User: The target is thioredoxin from Haloplanus: MTVRLLDFYADWCGPCDAQEPILEELVADYGNVEFEKIDVEQDQDTANAYQVQSLPTVVVENDDGVVEQFVGVTQRPAIEDALERAGV
The starting minibinder is: GYEVEVKLDKDVDVNVLANIAEEKVKELYGDKYKKAGFPAYYEDPEEGLVRYEFYFFPKDKPYSRDDAVKAIVTYSKDKKSWIFSFEFVNENR

Computed backbone of the complex, before any changes:
Amino acid sequence: MTVRLLDFYADWCGPCDAQEPILEELVADYGNVEFEKIDVEQDQDTANAYQVQSLPTVVVENDDGVVEQFVGVTQRPAIEDALERAGV
Amino acid sequence: GYEVEVKLDKDVDVNVLANIAEEKVKELYGDKYKKAGFPAYYEDPEEGLVRYEFYFFPKDKPYSRDDAVKAIVTYSKDKKSWIFSFEFVNENR
């Protein structure tokens, strides 16, 4: 089971700056999570495929699909809970 | 400055807000800007804050944050309305 953490962002997105350190710290503690940052200005197709509407958006998914999608700056406990449900 | 108050539910579809912001940017600054595909979103449940920021970039330049117009769209519980205000990202440009 591959667990992925997706961070949808843009360089002009102020609250994305707040989200970034939370995700970096979390990923450092999980050696088996694939972390992907998706610049929505460079990859609108992927953002649309995940039905992203606003930034930042964090997605936790595994081989079975999306486990949870978070809109806005999301704190570590909520993301960790989703990662555990995804199978980390 | 210029503010627009629109009576819409707090739960309104963000795309409705986006369309309003886009029309107002055209009115204020001309049909010279394109909206970024996604707004920034802020919330603070403790203070009841819900805000979107839509970014508009000049059509005739490479993308630069310093050249953008920002539409700040905040829900006002007191007025039961969304309040739109507009500013250049770089006030010293």
All structures and binding effects here are computed predictions that await experimental testing.

Binder loop residue G37 only grazes target E41. Does G37P weaken the interaction?

Reply: No, the predicted interaction tightens. Proline rests against target E41 and Q44 and probably also stiffens the loop. This variant becomes the template, the design that further changes build on.

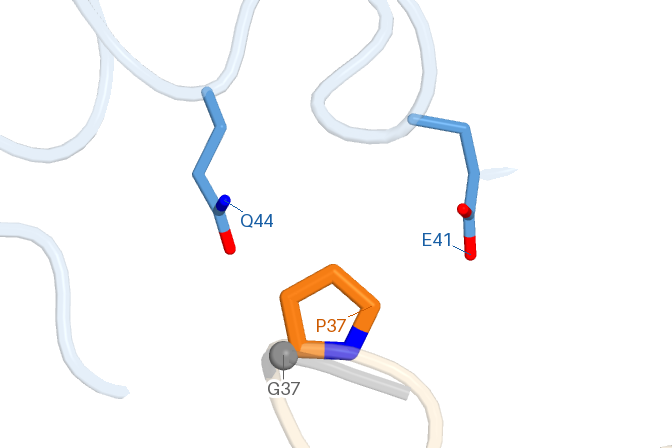
G37P beside target E41 and Q44, with the old side chain gray, the new one orange and target residues blue. These views use one predicted model apiece and draw its polar contacts as dashes; the text follows the consensus of the predictions, so the two can differ.

User: K80, on a binder strand, has no lasting contact with the target. Is binding enhanced by K80D?

Reply: No, predicted binding is diminished. Aspartate makes no stable contact either, and binder R65 gains a hydrogen bond to the backbone of target D11. The contacts don't explain the decline.

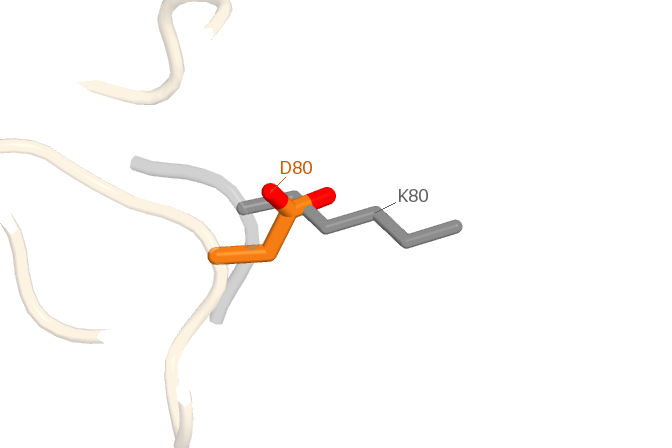
K80D, with no target residue near enough to draw.

User: In the binder, A36 touches target W12, P37 touches E41 and Q44, and strand residue Y41 meets V71 and G72 while pairing backbones with L55. Where does A36L+P37L+Y41G land relative to the template?

Reply: Far below it in the predictions, with no reliable binding arrangement. Losing proline and introducing glycine may loosen this segment, or the leucines may crowd it, but their effects can't be separated.

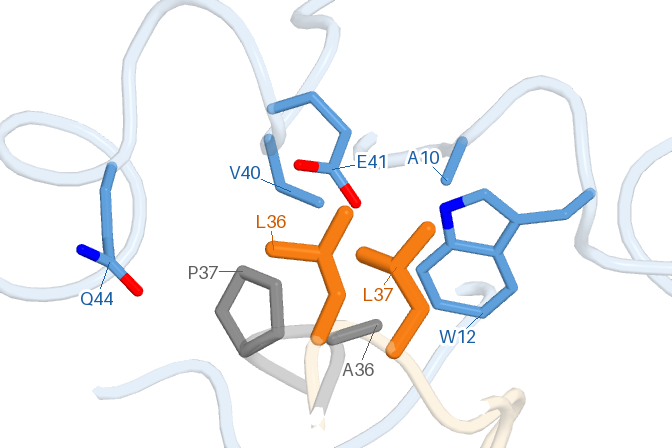
P37L and A36L overlaid on the earlier design's pose, with target A10, W12, V40, E41 and Q44.

User: Binder P39 lies against target S54 and shares a backbone hydrogen bond with L55. Could you tell me whether changing it along with A36 and Y41, as A36S+P39T+Y41F, makes a weaker binder?

Reply: Not weaker; it is predicted to be stronger, and becomes the template. Binder S36 hydrogen-bonds to target E41, T39 pairs backbones with Q53 as well as L55, and F41 keeps the backbone bond to L55. Binder F38 and A40 gain contact with target W12, while binder P37, F57 and Y63 lose contacts. Unlike proline, threonine has a backbone NH to donate, which may help, though no change is tested alone.

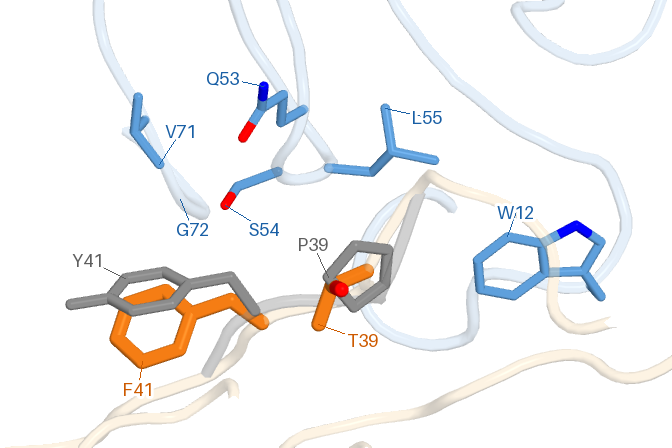
Y41F and P39T with target W12, Q53, S54, L55, V71 and G72.

User: On the binder's strands, A40 nestles against target W12, C13 and P15, and K70 touches W12 and bonds to its backbone. Does A40Q+K70M weaken the interaction?

Reply: Yes, it greatly weakens the predicted interaction, and no dependable complex emerges. Glutamine may be too large for that niche, and methionine cannot donate lysine's hydrogen bond. Either could contribute.

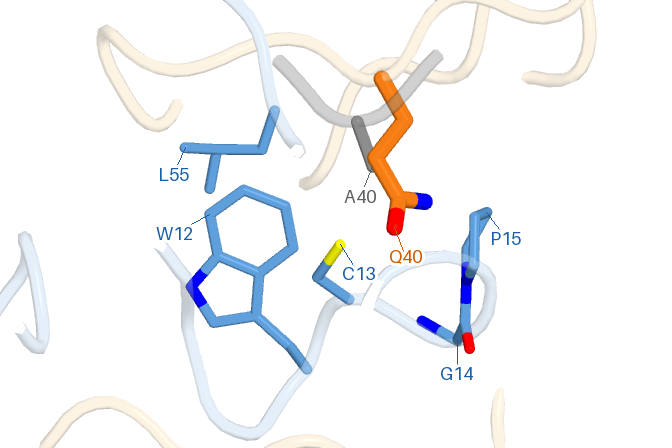
A40Q with target W12, C13, G14, P15 and L55.

User: Binder loop residue F38 sits among target W12, V40, Q44, A47, V52, Q53 and L55, close to the niche holding binder A40. Is binding enhanced by F38H+A40T?

Reply: No, modelled binding is sharply diminished, and the binder's placement becomes uncertain. Polar histidine may suit the largely hydrophobic pocket poorly, and branched threonine may crowd the niche.

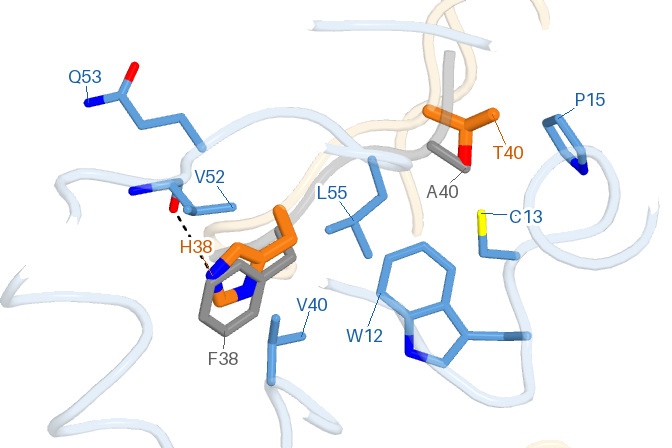
F38H and A40T with target W12, C13, P15, V40, V52, Q53 and L55.

User: Where does A40G alone land, removing the methyl group that meets target W12, C13 and P15?

Reply: Below the template in predicted binding. Glycine only brushes target P15 and L55. Other contacts rearrange: binder F41 reaches target V71, for instance, while binder S36 loses its bond to target E41. The methyl probably fills a small hollow and steadies the strand.

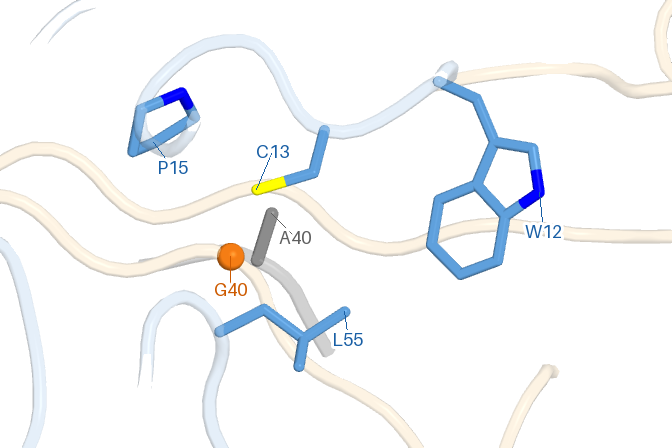
A40G with target W12, C13, P15 and L55.

User: Binder P37 now only skims target Q53, and F41 pairs backbones with target L55. I wonder whether P37A+F41M makes a weaker binder.

Reply: Yes, a much weaker one by prediction. Alanine still skims Q53, and methionine keeps the backbone bond and adds target V71. However, binder A40 loses target W12 and C13, and binder F38 loses target Q44. More flexible residues may seat the segment less well, though neither change is isolated.

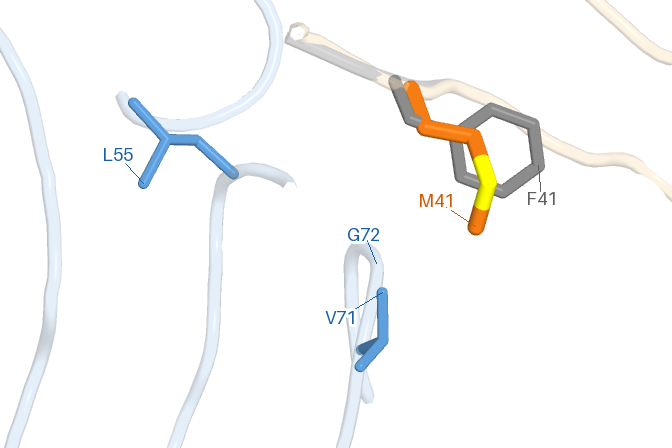
F41M with target L55, V71 and G72.

User: Binder T39 pairs backbones with target Q53 and L55, and binder loop residue R65 forms a salt bridge with target D11. Does T39N+R65V weaken the interaction?

Reply: No, the computed interaction tightens, making this the template. N39 keeps the backbone bonds and adds a hydrogen bond to target S54, while V65 leans on target W12. Binder N15 and Y55 gain hydrogen bonds to target Q53 and the W12 backbone, respectively, as binder E53 and K70 lose theirs. Both the polar match at S54 and the hydrophobic cover on W12 could contribute.

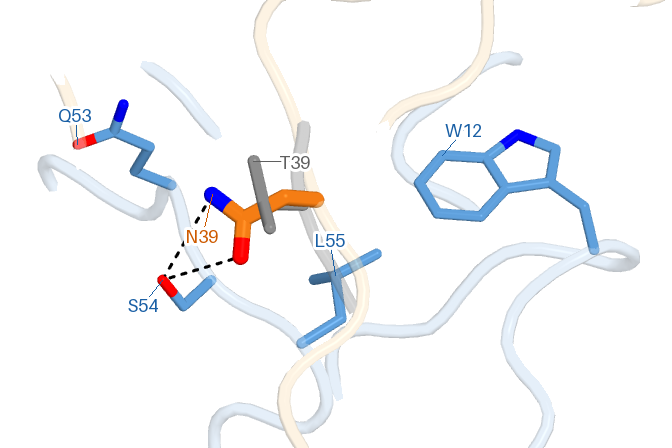
T39N with target W12, Q53, S54 and L55.

User: Binder A40 still meets target W12, C13 and P15. Is binding enhanced by A40G on this template?

Reply: No, predicted binding is greatly diminished. Glycine makes only glancing contact with target W12, C13 and L55, and a new bond from binder N39 to target Q53 doesn't compensate. Losses on both templates suggest that the methyl itself matters.

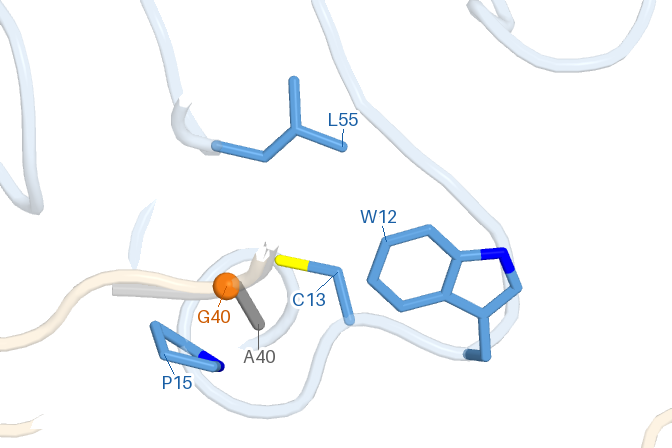
A40G beside target W12, C13, P15 and L55.

User: Binder F38 fills its pocket, and V65 touches target W12. Where does F38Y+V65N land relative to the template?

Reply: Below it, as modelled. Tyrosine keeps the same pocket neighbours, but N65 hardly reaches target W12, and binder A40 loses contact with that tryptophan. The cost may come from burying a hydroxyl, uncovering W12, or both.

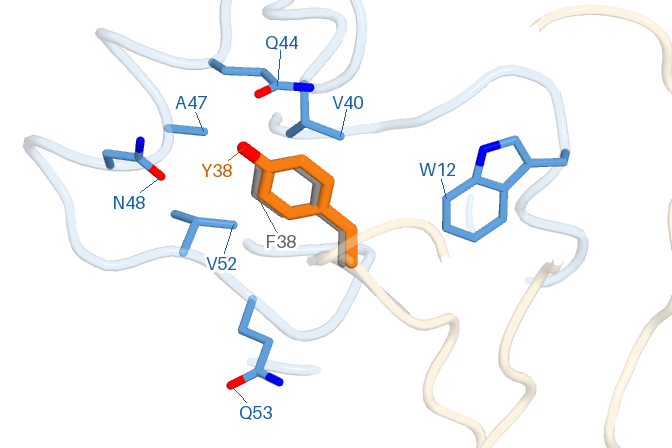
F38Y with target W12, V40, Q44, A47, N48, V52 and Q53.

User: Binder strand residue Y42 rests on target P15. Might you tell me if Y42F makes a weaker binder?

Reply: Not weaker, just about equivalent in the predictions, so the template keeps Y42. Phenylalanine rests on P15 too, suggesting that the ring makes the contact and the hydroxyl adds little.

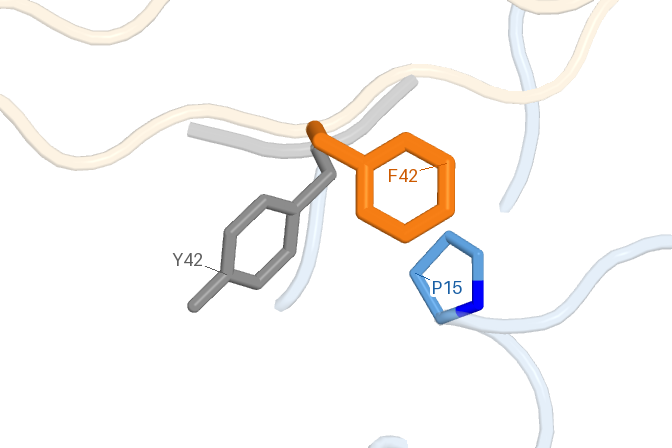
Y42F with target P15.

User: Binder helix residue V14 grazes target Q53, A40 occupies its niche, and strand residue Y55 touches target W12 and bonds to its backbone. Does V14A+A40Y+Y55N weaken the interaction?

Reply: Yes, the predicted interaction is far weaker, with no trustworthy placement of the binder. Tyrosine probably overfills the niche, and the shorter asparagine may leave W12 uncovered, but the blame can't be apportioned.

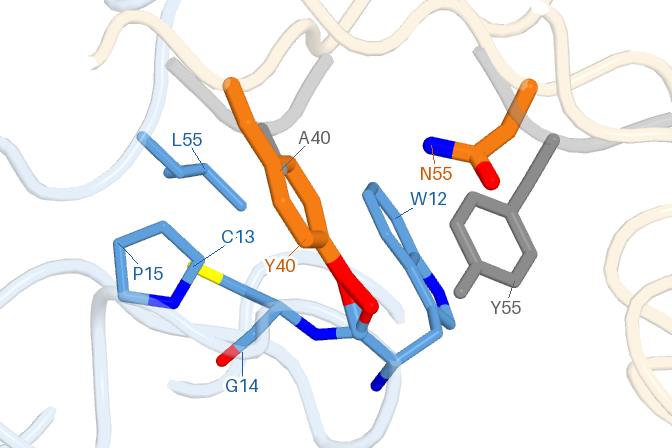
A40Y and Y55N with target W12, C13, G14, P15 and L55.

User: Binder F38 sits in its pocket, while strand residue F57 lightly brushes target W12 and E41. Is binding enhanced by F38L+F57I?

Reply: No, computed binding is strongly diminished. Leucine retains target W12, V40, V52 and Q53 but loses Q44, A47 and L55. Binder I57 makes no lasting contact, and S36 loses its bond to target E41. Incomplete filling of the pocket is plausible, although F57I may contribute.

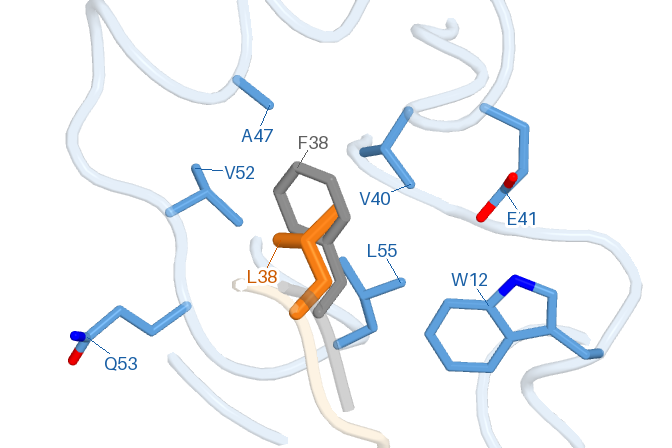
F38L with target W12, V40, E41, A47, V52, Q53 and L55.

User: Binder V14 only just reaches target Q53. Where does V14Q land?

Reply: On par with the template in predicted binding, so V14 stays. Glutamine lies against target Q53 and hydrogen-bonds to S54. Those gains may merely offset the cost of ordering a flexible side chain and stripping away its water.

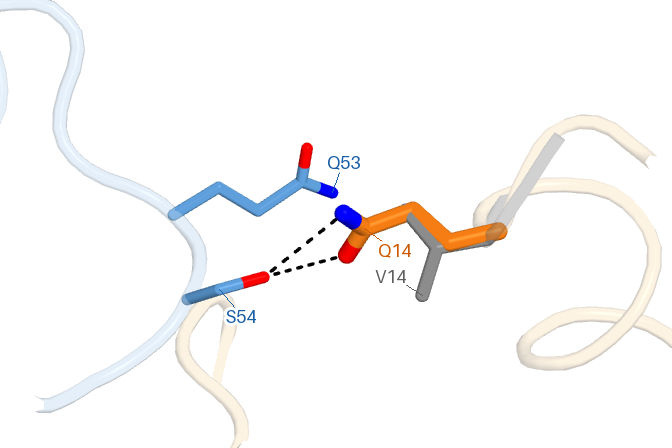
V14Q with target Q53 and S54.

User: On a binder strand, Y52 skims target S54 and E53 skims target W12. I wonder if Y52K+E53D makes a weaker binder.

Reply: Yes, it is predicted to be weaker. K52 still skims S54, D53 has no stable contact, and binder F57 settles against target W12. These small differences don't explain the result.

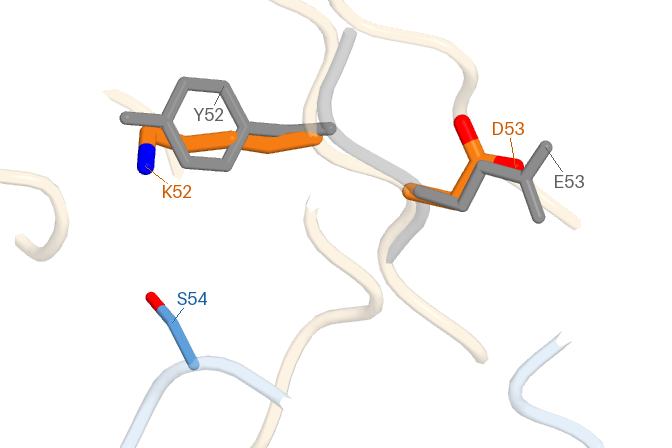
Y52K and E53D with target S54.

User: Binder F38 occupies the pocket, and loop residue Y63 lies against target E41. Does F38L+Y63N weaken the interaction?

Reply: Yes, it severely weakens the modelled interaction. The binder shifts, leucine keeps only target W12, V40 and Q53, and N63 makes no lasting contact. Binder N15 and S36 also lose their hydrogen bonds to the target. Both F38L variants suggest that leucine underfills the pocket, though neither tests it alone.

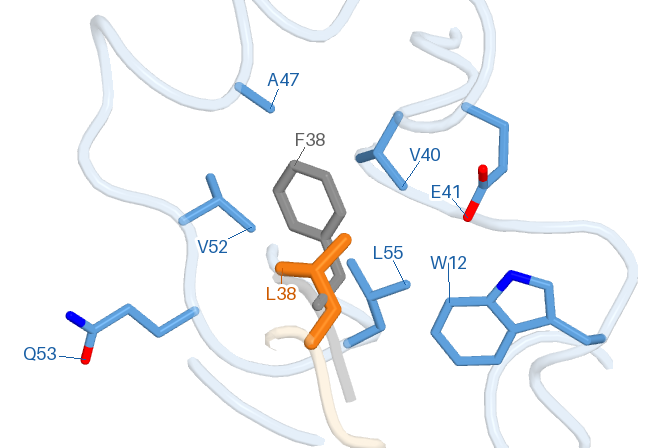
F38L beside target W12, V40, E41, A47, V52, Q53 and L55.

User: Which design comes out best overall?

Reply: The template carrying A36S+G37P+P39N+Y41F+R65V relative to the starting design, which it far exceeds in predicted binding. Its interface is modelled with confidence, and its sequence is: GYEVEVKLDKDVDVNVLANIAEEKVKELYGDKYKKSPFNAFYEDPEEGLVRYEFYFFPKDKPYSVDDAVKAIVTYSKDKKSWIFSFEFVNENR

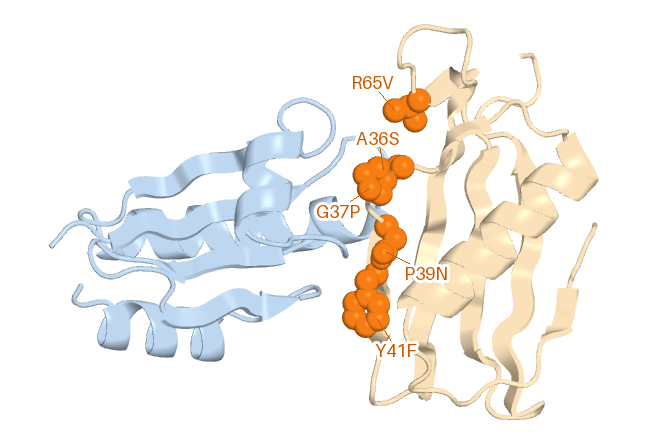
The final complex, with the target pale blue, the binder pale orange and side chains that differ from the start as orange spheres.

User: What does this target want from a binder?

Reply: The predictions favor an interface carried by binder positions 36 to 42. Phenylalanine at 38 fills the pocket lined by target W12, V40, A47, V52 and L55, and alanine at 40 fits against target W12, C13 and P15. Positions 39 and 41 pair backbones with the target's Q53 to L55 loop, and proline at 37 helps on its own, probably through rigidity.

Serine at 36 and asparagine at 39 supply hydrogen bonds to target E41 and S54, though they, like F41 and V65, are favored only as parts of combinations. Binder Y55 and V65 cover target W12, and either tyrosine or phenylalanine at 42 suits target P15.

The predictions argue against glycine at 40 and, for unclear reasons, K80D and Y52K+E53D. On the less direct evidence of combined changes, they also discourage larger residues at 40, leucine or more polar rings at 38, and giving up P37 together with the aromatic ring at 41.